# Reading a Binder Interface: Worked Problems on a Fibrobacter Sorting Domain

The target is a Por secretion system C-terminal sorting domain-containing protein from unclassified Fibrobacter; the sequence may be just one domain of it. Such domains typically mark proteins for secretion.

Target sequence: MAPVLYVGYYDNSRSVGGEAMDGGYTLTKVNIDIVNLECNFDLTVGYPQFVQIEILNESGKRMLTVAARELAGEKKTNFKFKAKAFPTGKYTLKIIGEAFTAEQKFFILN

The binder is a 73-residue minibinder.

Starting binder sequence: MAEEEEEYEDVEELMEEARQVLEQVRREGGSEELFDRLFRYARLLARAFRRERSRELKNLLVEHYNAMNEMLQ

Folding the sequences together gives this model.
């Protein structure tokens, strides 16, 4: 029995740092190039699905849509975005899949 | 843009204080108080780095970024 598939149907939208493995996905920490203020992260989803990836500011306002597209299952995808226009502060990387929501907070100094 | 509350007078003193904060984080783990200290020094380190591009300042700034981001998780 593949417990991962069964676990993918319960709510895992808790804000535990965006590193949760529930729902059959893997999300790396946001890597920040402090010289160019260019950020990247990797996402792997357990099965083919549409994902929406957004950056929110501390007030919850969407600053940027990084991607909104279908991802192949079990394939690591690298996503990049620029934070040069982001004021200094805390931000949230939010990923909305078909059966999961992941969040990871990160900090920008600009 | 408003002045960013520049409070360091000596870059070497700033760097030493920033190293002490990192050491405290290593000993005690994360807390809201330590996050705020990391943030304050990170702003000062970033300002110093823009004024004097040095490898040591860059490394300390990166360490502060990493520590802050780890605490946010």
């Amino acid at each position: 029995m593949a417990p991962v598939l069964y676990v993918g149907y319960y709510d895992n939208s808790r804000s535990v740092g965006g590193e949760a493995m529930d729902g059959g996905y893997t999300l790396t920490k946001v890597n920040i190039d402090i010289v160019n203020l260019e950020c990247n992260f990797d996402l792997t989803v357990g099965y083919p699905q549409f994902v929406q990836i957004e950056i929110l500011n501390e007030s919850g306002k969407r600053m940027l849509t990084v991607a909104a597209r279908e991802l192949a299952g079990e394939k690591k995808t690298n996503f990049k975005f620029k934070a040069k226009a982001f004021p200094t502060g805390k931000y949230t990387l939010k990923i909305i899949g078909e059966a999961f929501t992941a969040e990871q907070k990160f900090f920008i100094l600009n | 843009m408003a002045e960013e509350e520049e409070e360091y007078e000596d870059v070497e003193e700033l760097m030493e204080e920033a190293r002490q904060v990192l050491e405290q984080v290593r000993r005690e783990g994360g807390s809201e108080e330590l996050f705020d200290r990391l943030f304050r020094y990170a702003r000062l380190l970033a300002r110093a780095f823009r004024r004097e591009r040095s490898r040591e300042l860059k490394n300390l700034l990166v360490e502060h970024y990493n520590a802050m981001n780890e605490m946010l998780q």

The site combines target strand residues, including I32, K90 and the run Q104 to I108, with loop residues such as K29, I34, T88 and L109. It is largely greasy, with lysines at its edges. Binder helices 2 and 3 cover it. All structures and outcomes here were computed from models and interface scores; none was measured in an experiment.

Each mutant is compared with the best design so far, which at first is the starting binder.

## 1. R43H/L61V

Does R43H/L61V reduce the binder's affinity for the target?

Prediction: Yes, affinity seems to decrease, so neither change is kept. In the starting binder, R43 on helix 2 lies against target L109, and L61 on helix 3 covers target I34. The model settles on no reliable pose for the mutant, so its new contacts are unknown. Valine is smaller than leucine and may cover I34 less well, but the two changes are not separated.

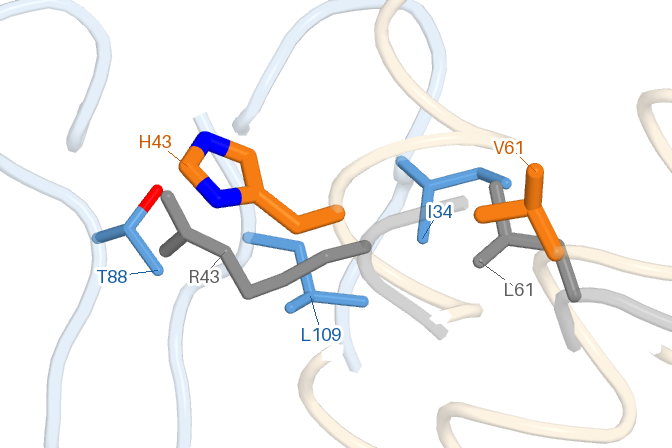
Close-up of L61V and R43H near target I34, T88 and L109, with old side chains gray, new ones orange and target residues blue. Here and below, any dashes link polar atoms that lie close in one sampled model; the discussion ignores those that don't recur across predictions.

## 2. A42V/Q73S

Would the A42V/Q73S mutant outcompete the best design so far for the target?

Prediction: No, plausibly it would lose, and the starting binder stays in front. Binder A42, on helix 2, only grazes target L109. Q73, in the binder's end loop, rests on target Q104 and hydrogen-bonds to the backbone of target K105. Serine is shorter and may not reach as far. The mutant's pose is uncertain, and the share owed to A42V is unknown.

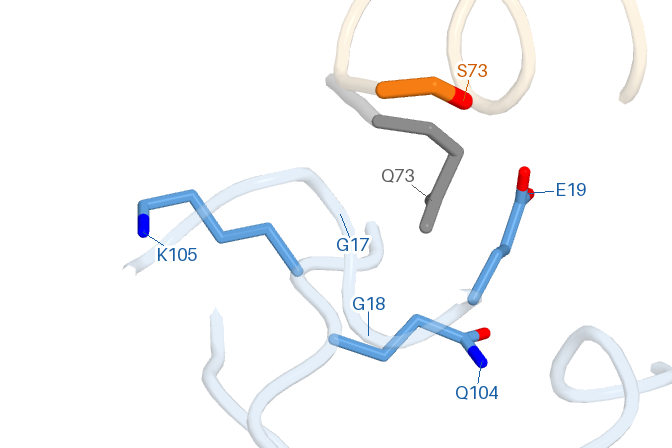
Close-up of Q73S, laid onto the earlier design's pose, with target G17, G18, E19, Q104 and K105.

## 3. F39Y/L61P

Suppose F39Y/L61P were introduced into the binder. What would happen to its binding?

Prediction: It would probably weaken, and by a large margin; both changes are dropped. Binder F39, on helix 2, touches target T88 and F107, while L61 covers target I34 from helix 3. Proline tends to disrupt helices, a likely reason for so large a loss. Still, F39Y also adds a polar group to a greasy contact, and no reliable pose shows which matters more.

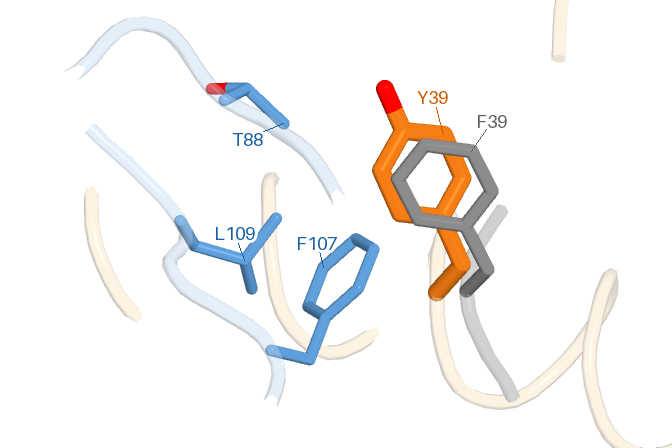
Close-up of F39Y with target T88, F107 and L109.

## 4. F35L/F39H

True or false: compared with the best design so far, F35L/F39H changes binding to the target very little.

Prediction: False; binding deteriorates, and the starting binder remains the reference. Both residues are on binder helix 2, with F35 against target K90 and F39 against target T88 and F107. Histidine is more polar than phenylalanine and may suit F107 poorly. With no dependable pose and two changes at once, F35L cannot be judged from this result.

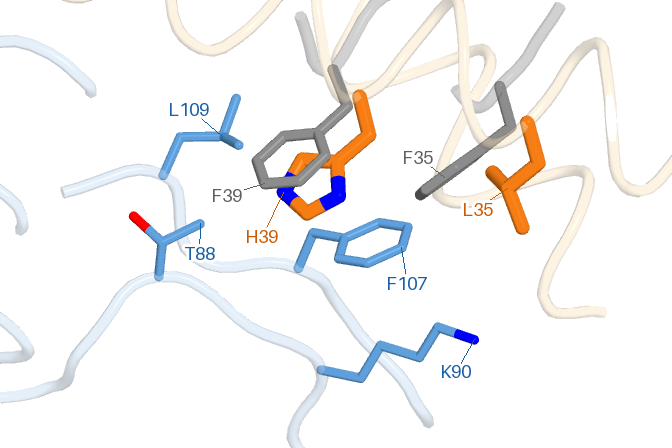
Close-up of F39H and F35L with target T88, K90, F107 and L109.

## 5. V62A

Compare the V62A mutant with the best design so far: which binds the target more tightly?

Prediction: The V62A mutant, which becomes the best design so far. Binder V62, on helix 3, lies against target I34; A62 keeps only a light touch there. The gain therefore comes with less contact, not more. Perhaps the smaller side chain relieves crowding, but the contacts alone do not explain the result.

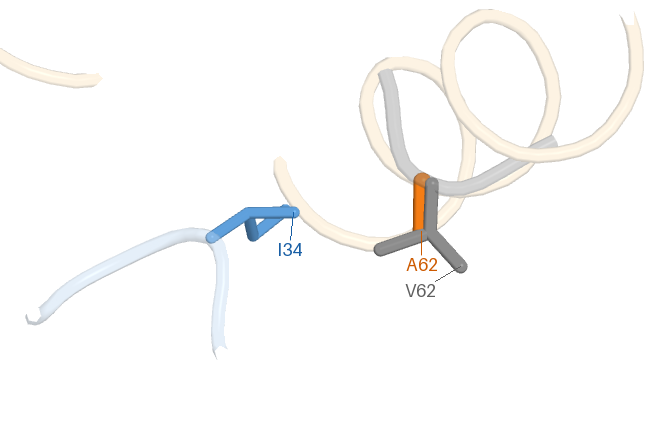
Close-up of V62A beside target I34.

## 6. A46N/N69E

Does A46N/N69E reduce the binder's affinity for the target?

Prediction: Yes, affinity seems to decrease sharply, so only V62A is carried onward. Binder A46, on helix 2, lightly meets target L109. N69, on helix 3, covers target F106 and hydrogen-bonds to the backbone of target F107. Glutamate replaces a neutral amide with a negative charge, which may spoil that pairing. The mutant has no trustworthy pose, and the pair leaves the blame unassigned.

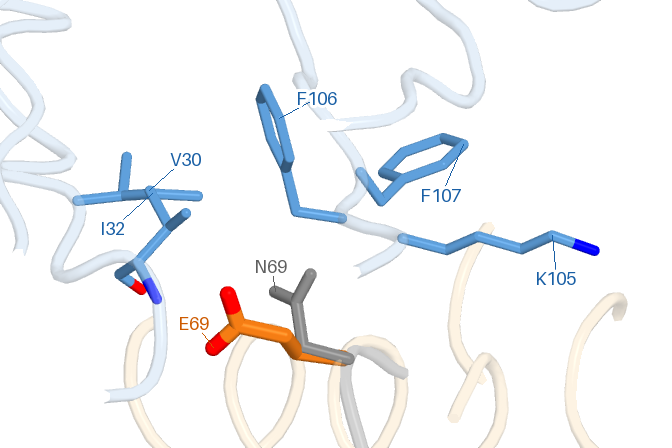
Close-up of N69E, laid onto the earlier design's pose, with target V30, I32, K105, F106 and F107.

## 7. F35M/L61I

Would the F35M/L61I mutant outcompete the best design so far for the target?

Prediction: No, plausibly it would lose badly, and the V62A design stands. Binder F35 now touches target K90 and F107, and L61 still covers target I34. Both replacements are greasy, so lost hydrophobicity is not an obvious cause; a change of side-chain shape may matter. The pose is unclear, and neither change can be singled out.

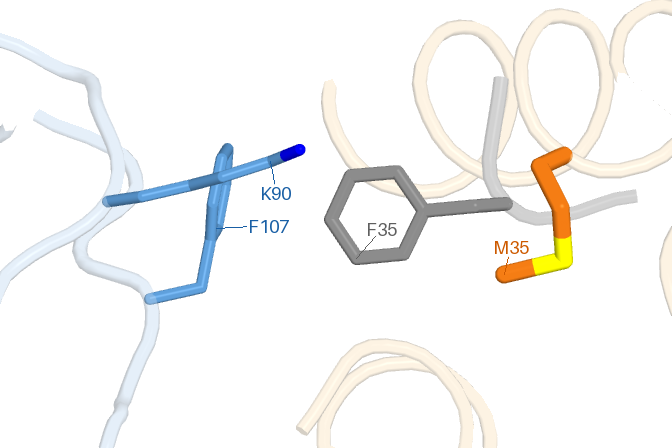
Close-up of F35M, laid onto the earlier design's pose, with target K90 and F107.

## 8. Y65Q

Suppose Y65Q were introduced into the binder. What would happen to its binding?

Prediction: It would probably weaken greatly, so tyrosine stays. Binder Y65, on helix 3, touches target I32, I34 and L109 and hydrogen-bonds to the backbone of L109. Q65 still meets I32 and I34, but its hydrogen bond moves to the backbone of target F107 and contact with L109 is lost. Glutamine has no aromatic ring to offer this greasy patch, a likely cost. Here the change stands alone, so the loss belongs to it.

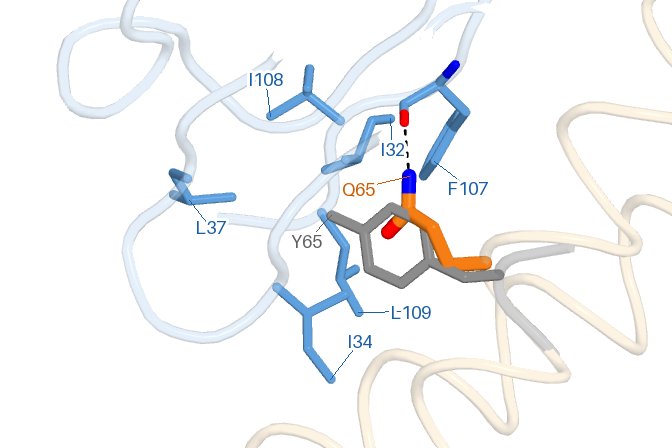
Close-up of Y65Q with target I32, I34, L37, F107, I108 and L109.

## 9. F49L/L72A

True or false: compared with the best design so far, F49L/L72A changes binding to the target very little.

Prediction: False; binding deteriorates severely, and both changes are discarded. Binder F49, on helix 2, sits against target V35. L72, near the end of helix 3, touches target K90, K105, F106 and F107. Both replacements are smaller, so greasy contact may shrink at either place. The mutant's pose is not reliable enough to say where.

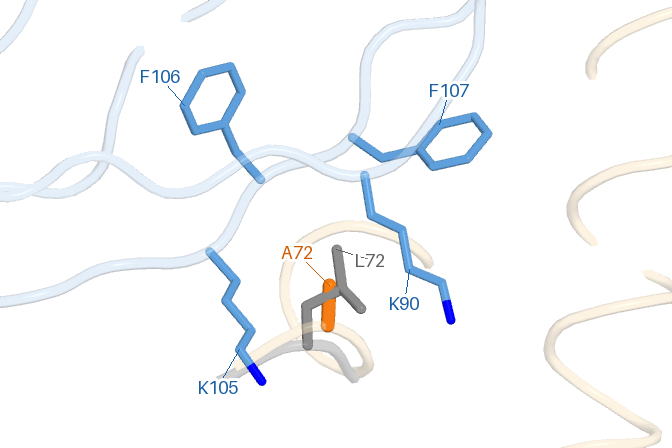
Close-up of L72A, laid onto the earlier design's pose, with target K90, K105, F106 and F107.

## 10. A46N/L72S

Compare the A46N/L72S mutant with the best design so far: which binds the target more tightly?

Prediction: The A46N/L72S mutant; both changes join V62A in the new best design so far. Binder N46 lies more fully against target L109 than A46 did. S72 keeps only faint contact with target K90, K105 and F107 and loses F106. Elsewhere, binder K58 gains target I34, Y65 gains I108 and M68 gains L109, while F35 loses K90. The fuller contacts around L109 may outweigh the losses, though the pair hides each change's share.

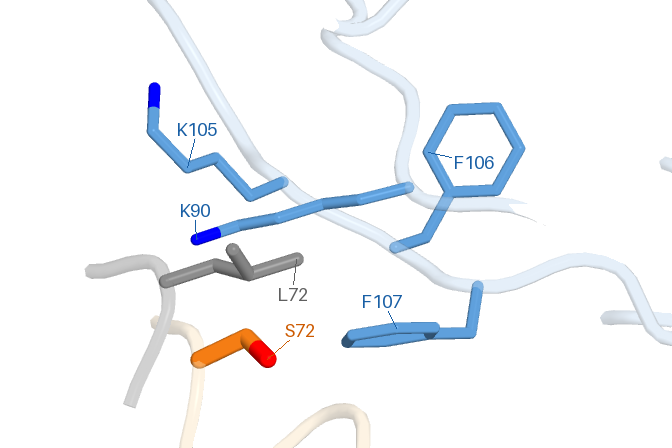
Close-up of L72S with target K90, K105, F106 and F107.

## 11. L61A/Y65H

Does L61A/Y65H reduce the binder's affinity for the target?

Prediction: Yes, affinity seems to decrease steeply, and neither change is kept. Binder L61 covers target I34, and Y65 spans target I32, I34, I108 and L109 while bonding to the L109 backbone. Alanine is much smaller than leucine, and histidine is more polar than tyrosine, so greasy contact probably suffers. No firm pose emerges to divide the loss between them.

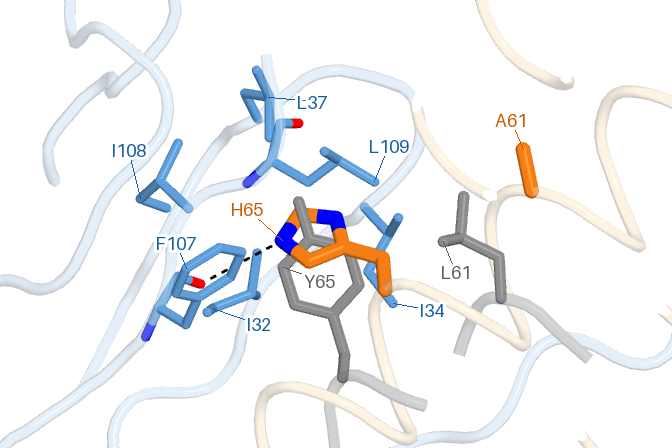
Close-up of Y65H and L61A with target I32, I34, L37, F107, I108 and L109.

## 12. Y65F/N69M

Would the Y65F/N69M mutant outcompete the best design so far for the target?

Prediction: No, plausibly it would lose by a wide margin, so Y65 and N69 stay. The mutant takes a different pose: binder F65 meets target Y6, V7 and F107, and M69 meets G8 and F107. Phenylalanine lacks tyrosine's hydroxyl and methionine lacks asparagine's amide, so both side-chain hydrogen bonds, to the backbones of target L109 and F107, are gone. That may be why the original placement is not held.

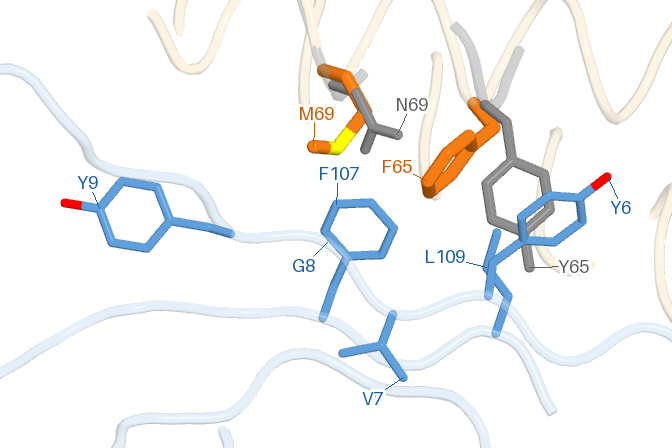
Close-up of Y65F and N69M, with the old binder laid onto the new pose, and target Y6, V7, G8, Y9, F107 and L109.

## 13. R43M/K58R

Suppose R43M/K58R were introduced into the binder. What would happen to its binding?

Prediction: Probably little change at all; the best design so far keeps R43 and K58. Binder M43 grazes target L109 much as R43 did. On helix 3, R58 keeps K58's contact with target I34 but loses V35. K58R preserves the positive charge, which may help explain the small effect, though two opposite effects could also cancel.

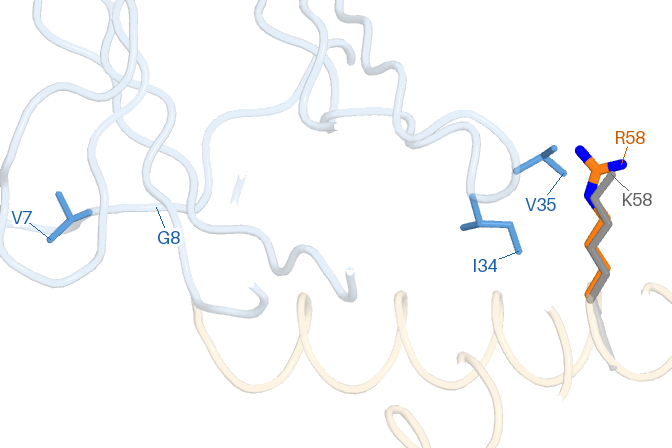
Close-up of K58R with target V7, G8, I34 and V35.

## 14. F35M/R43K

True or false: compared with the best design so far, F35M/R43K changes binding to the target very little.

Prediction: False; binding improves, and both changes are carried forward. Binder M35 keeps F35's contact with target F107, while K43 shifts from L109 to target T88. Binder K58 loses V35 and M68 loses L109, so the contacts do not clearly account for the gain. M35 is still greasy and K43 still positive, which may be why both are tolerated.

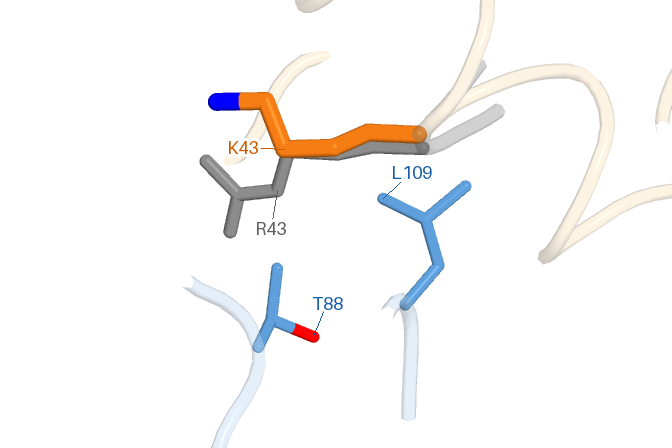
Close-up of R43K with target T88 and L109.

## 15. Y65K

Compare the Y65K mutant with the best design so far: which binds the target more tightly?

Prediction: The best design so far does, by a large margin, so Y65 remains. This tyrosine now touches target I32, I34, F107, I108 and L109, and bonds to the L109 backbone. In the mutant the pose shifts and K65 meets only target Y6. A charged, non-aromatic side chain probably suits the greasy patch badly, and this single change carries the whole loss.

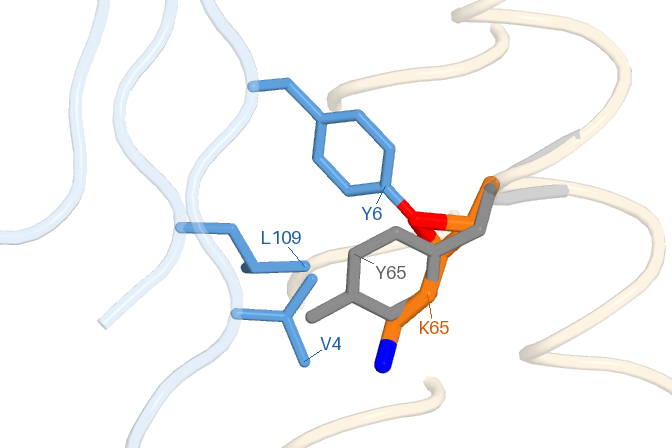
Close-up of Y65K, with the old binder laid onto the new pose, and target V4, Y6 and L109.

## 16. M15I/M35L

Does M15I/M35L reduce the binder's affinity for the target?

Prediction: No, affinity seems to increase, and both changes are kept. Residue 15, on binder helix 1, has no steady contact with the target before or after. L35 keeps M35's contact with target F107. The contacts therefore leave the gain unexplained, and the pair does not show which change matters.

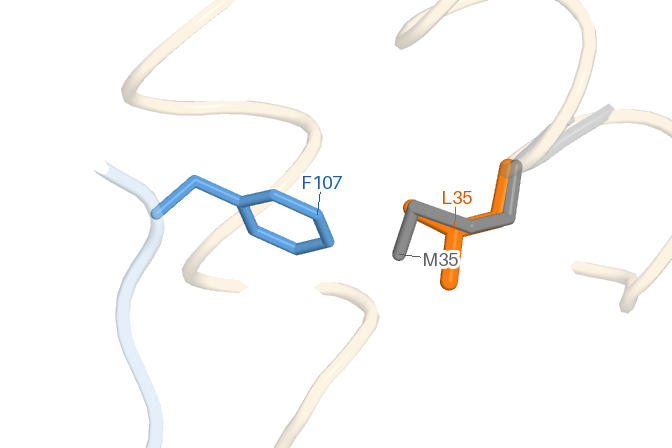
Close-up of M35L, with the old binder laid onto the new pose, beside target F107.

## The final design

The last mutant is the best overall. It differs from the starting binder by M15I/F35L/R43K/A46N/V62A/L72S, and it is predicted to bind far better, with a confidently modelled interface.

Final binder sequence: MAEEEEEYEDVEELIEEARQVLEQVRREGGSEELLDRLFRYAKLLNRAFRRERSRELKNLLAEHYNAMNEMSQ

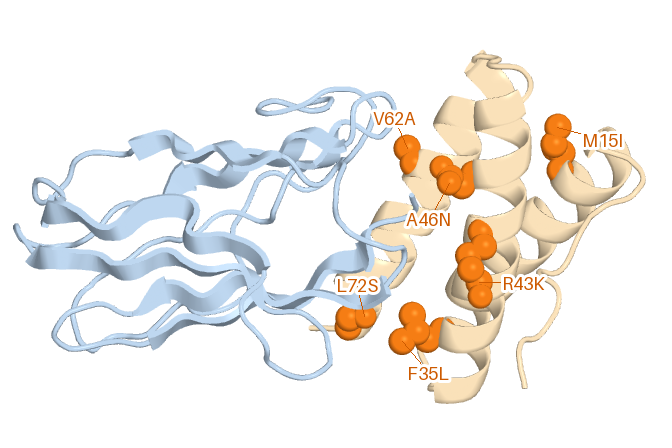
The whole final complex, target pale blue and binder pale orange, with side chains that differ from the start as orange spheres.

## What this target wants from a binder

The predictions favor tyrosine at binder position 65 above all. It spans target I32, I34, F107, I108 and L109 and bonds to the L109 backbone. Glutamine and lysine each fail there alone; histidine and phenylalanine fail in pairs.

Around it, they favor greasy side chains: L61 against target I34, F39 against T88, F107 and L109, and F49 against V35. Every replacement tried at these positions loses, though always alongside another change. Position 35 also stays greasy, but need not be aromatic: methionine and leucine each appear in both winning and losing pairs.

Polar side chains seem to earn their place where they meet the target's backbone, as N69 does at F107 and Q73 at K105. Their replacements lose, again only in pairs. Binder E70 forms a salt bridge with target K29 but was never varied.

Bigger is not always better. Alanine at 62 is favored on its own evidence, and serine at 72 is accepted alongside N46. Lysine at 43 is likewise favored only as part of a pair.

What to avoid, then, is replacing Y65, and, with less certainty, putting charge at 69, polar groups at 39 or proline at 61.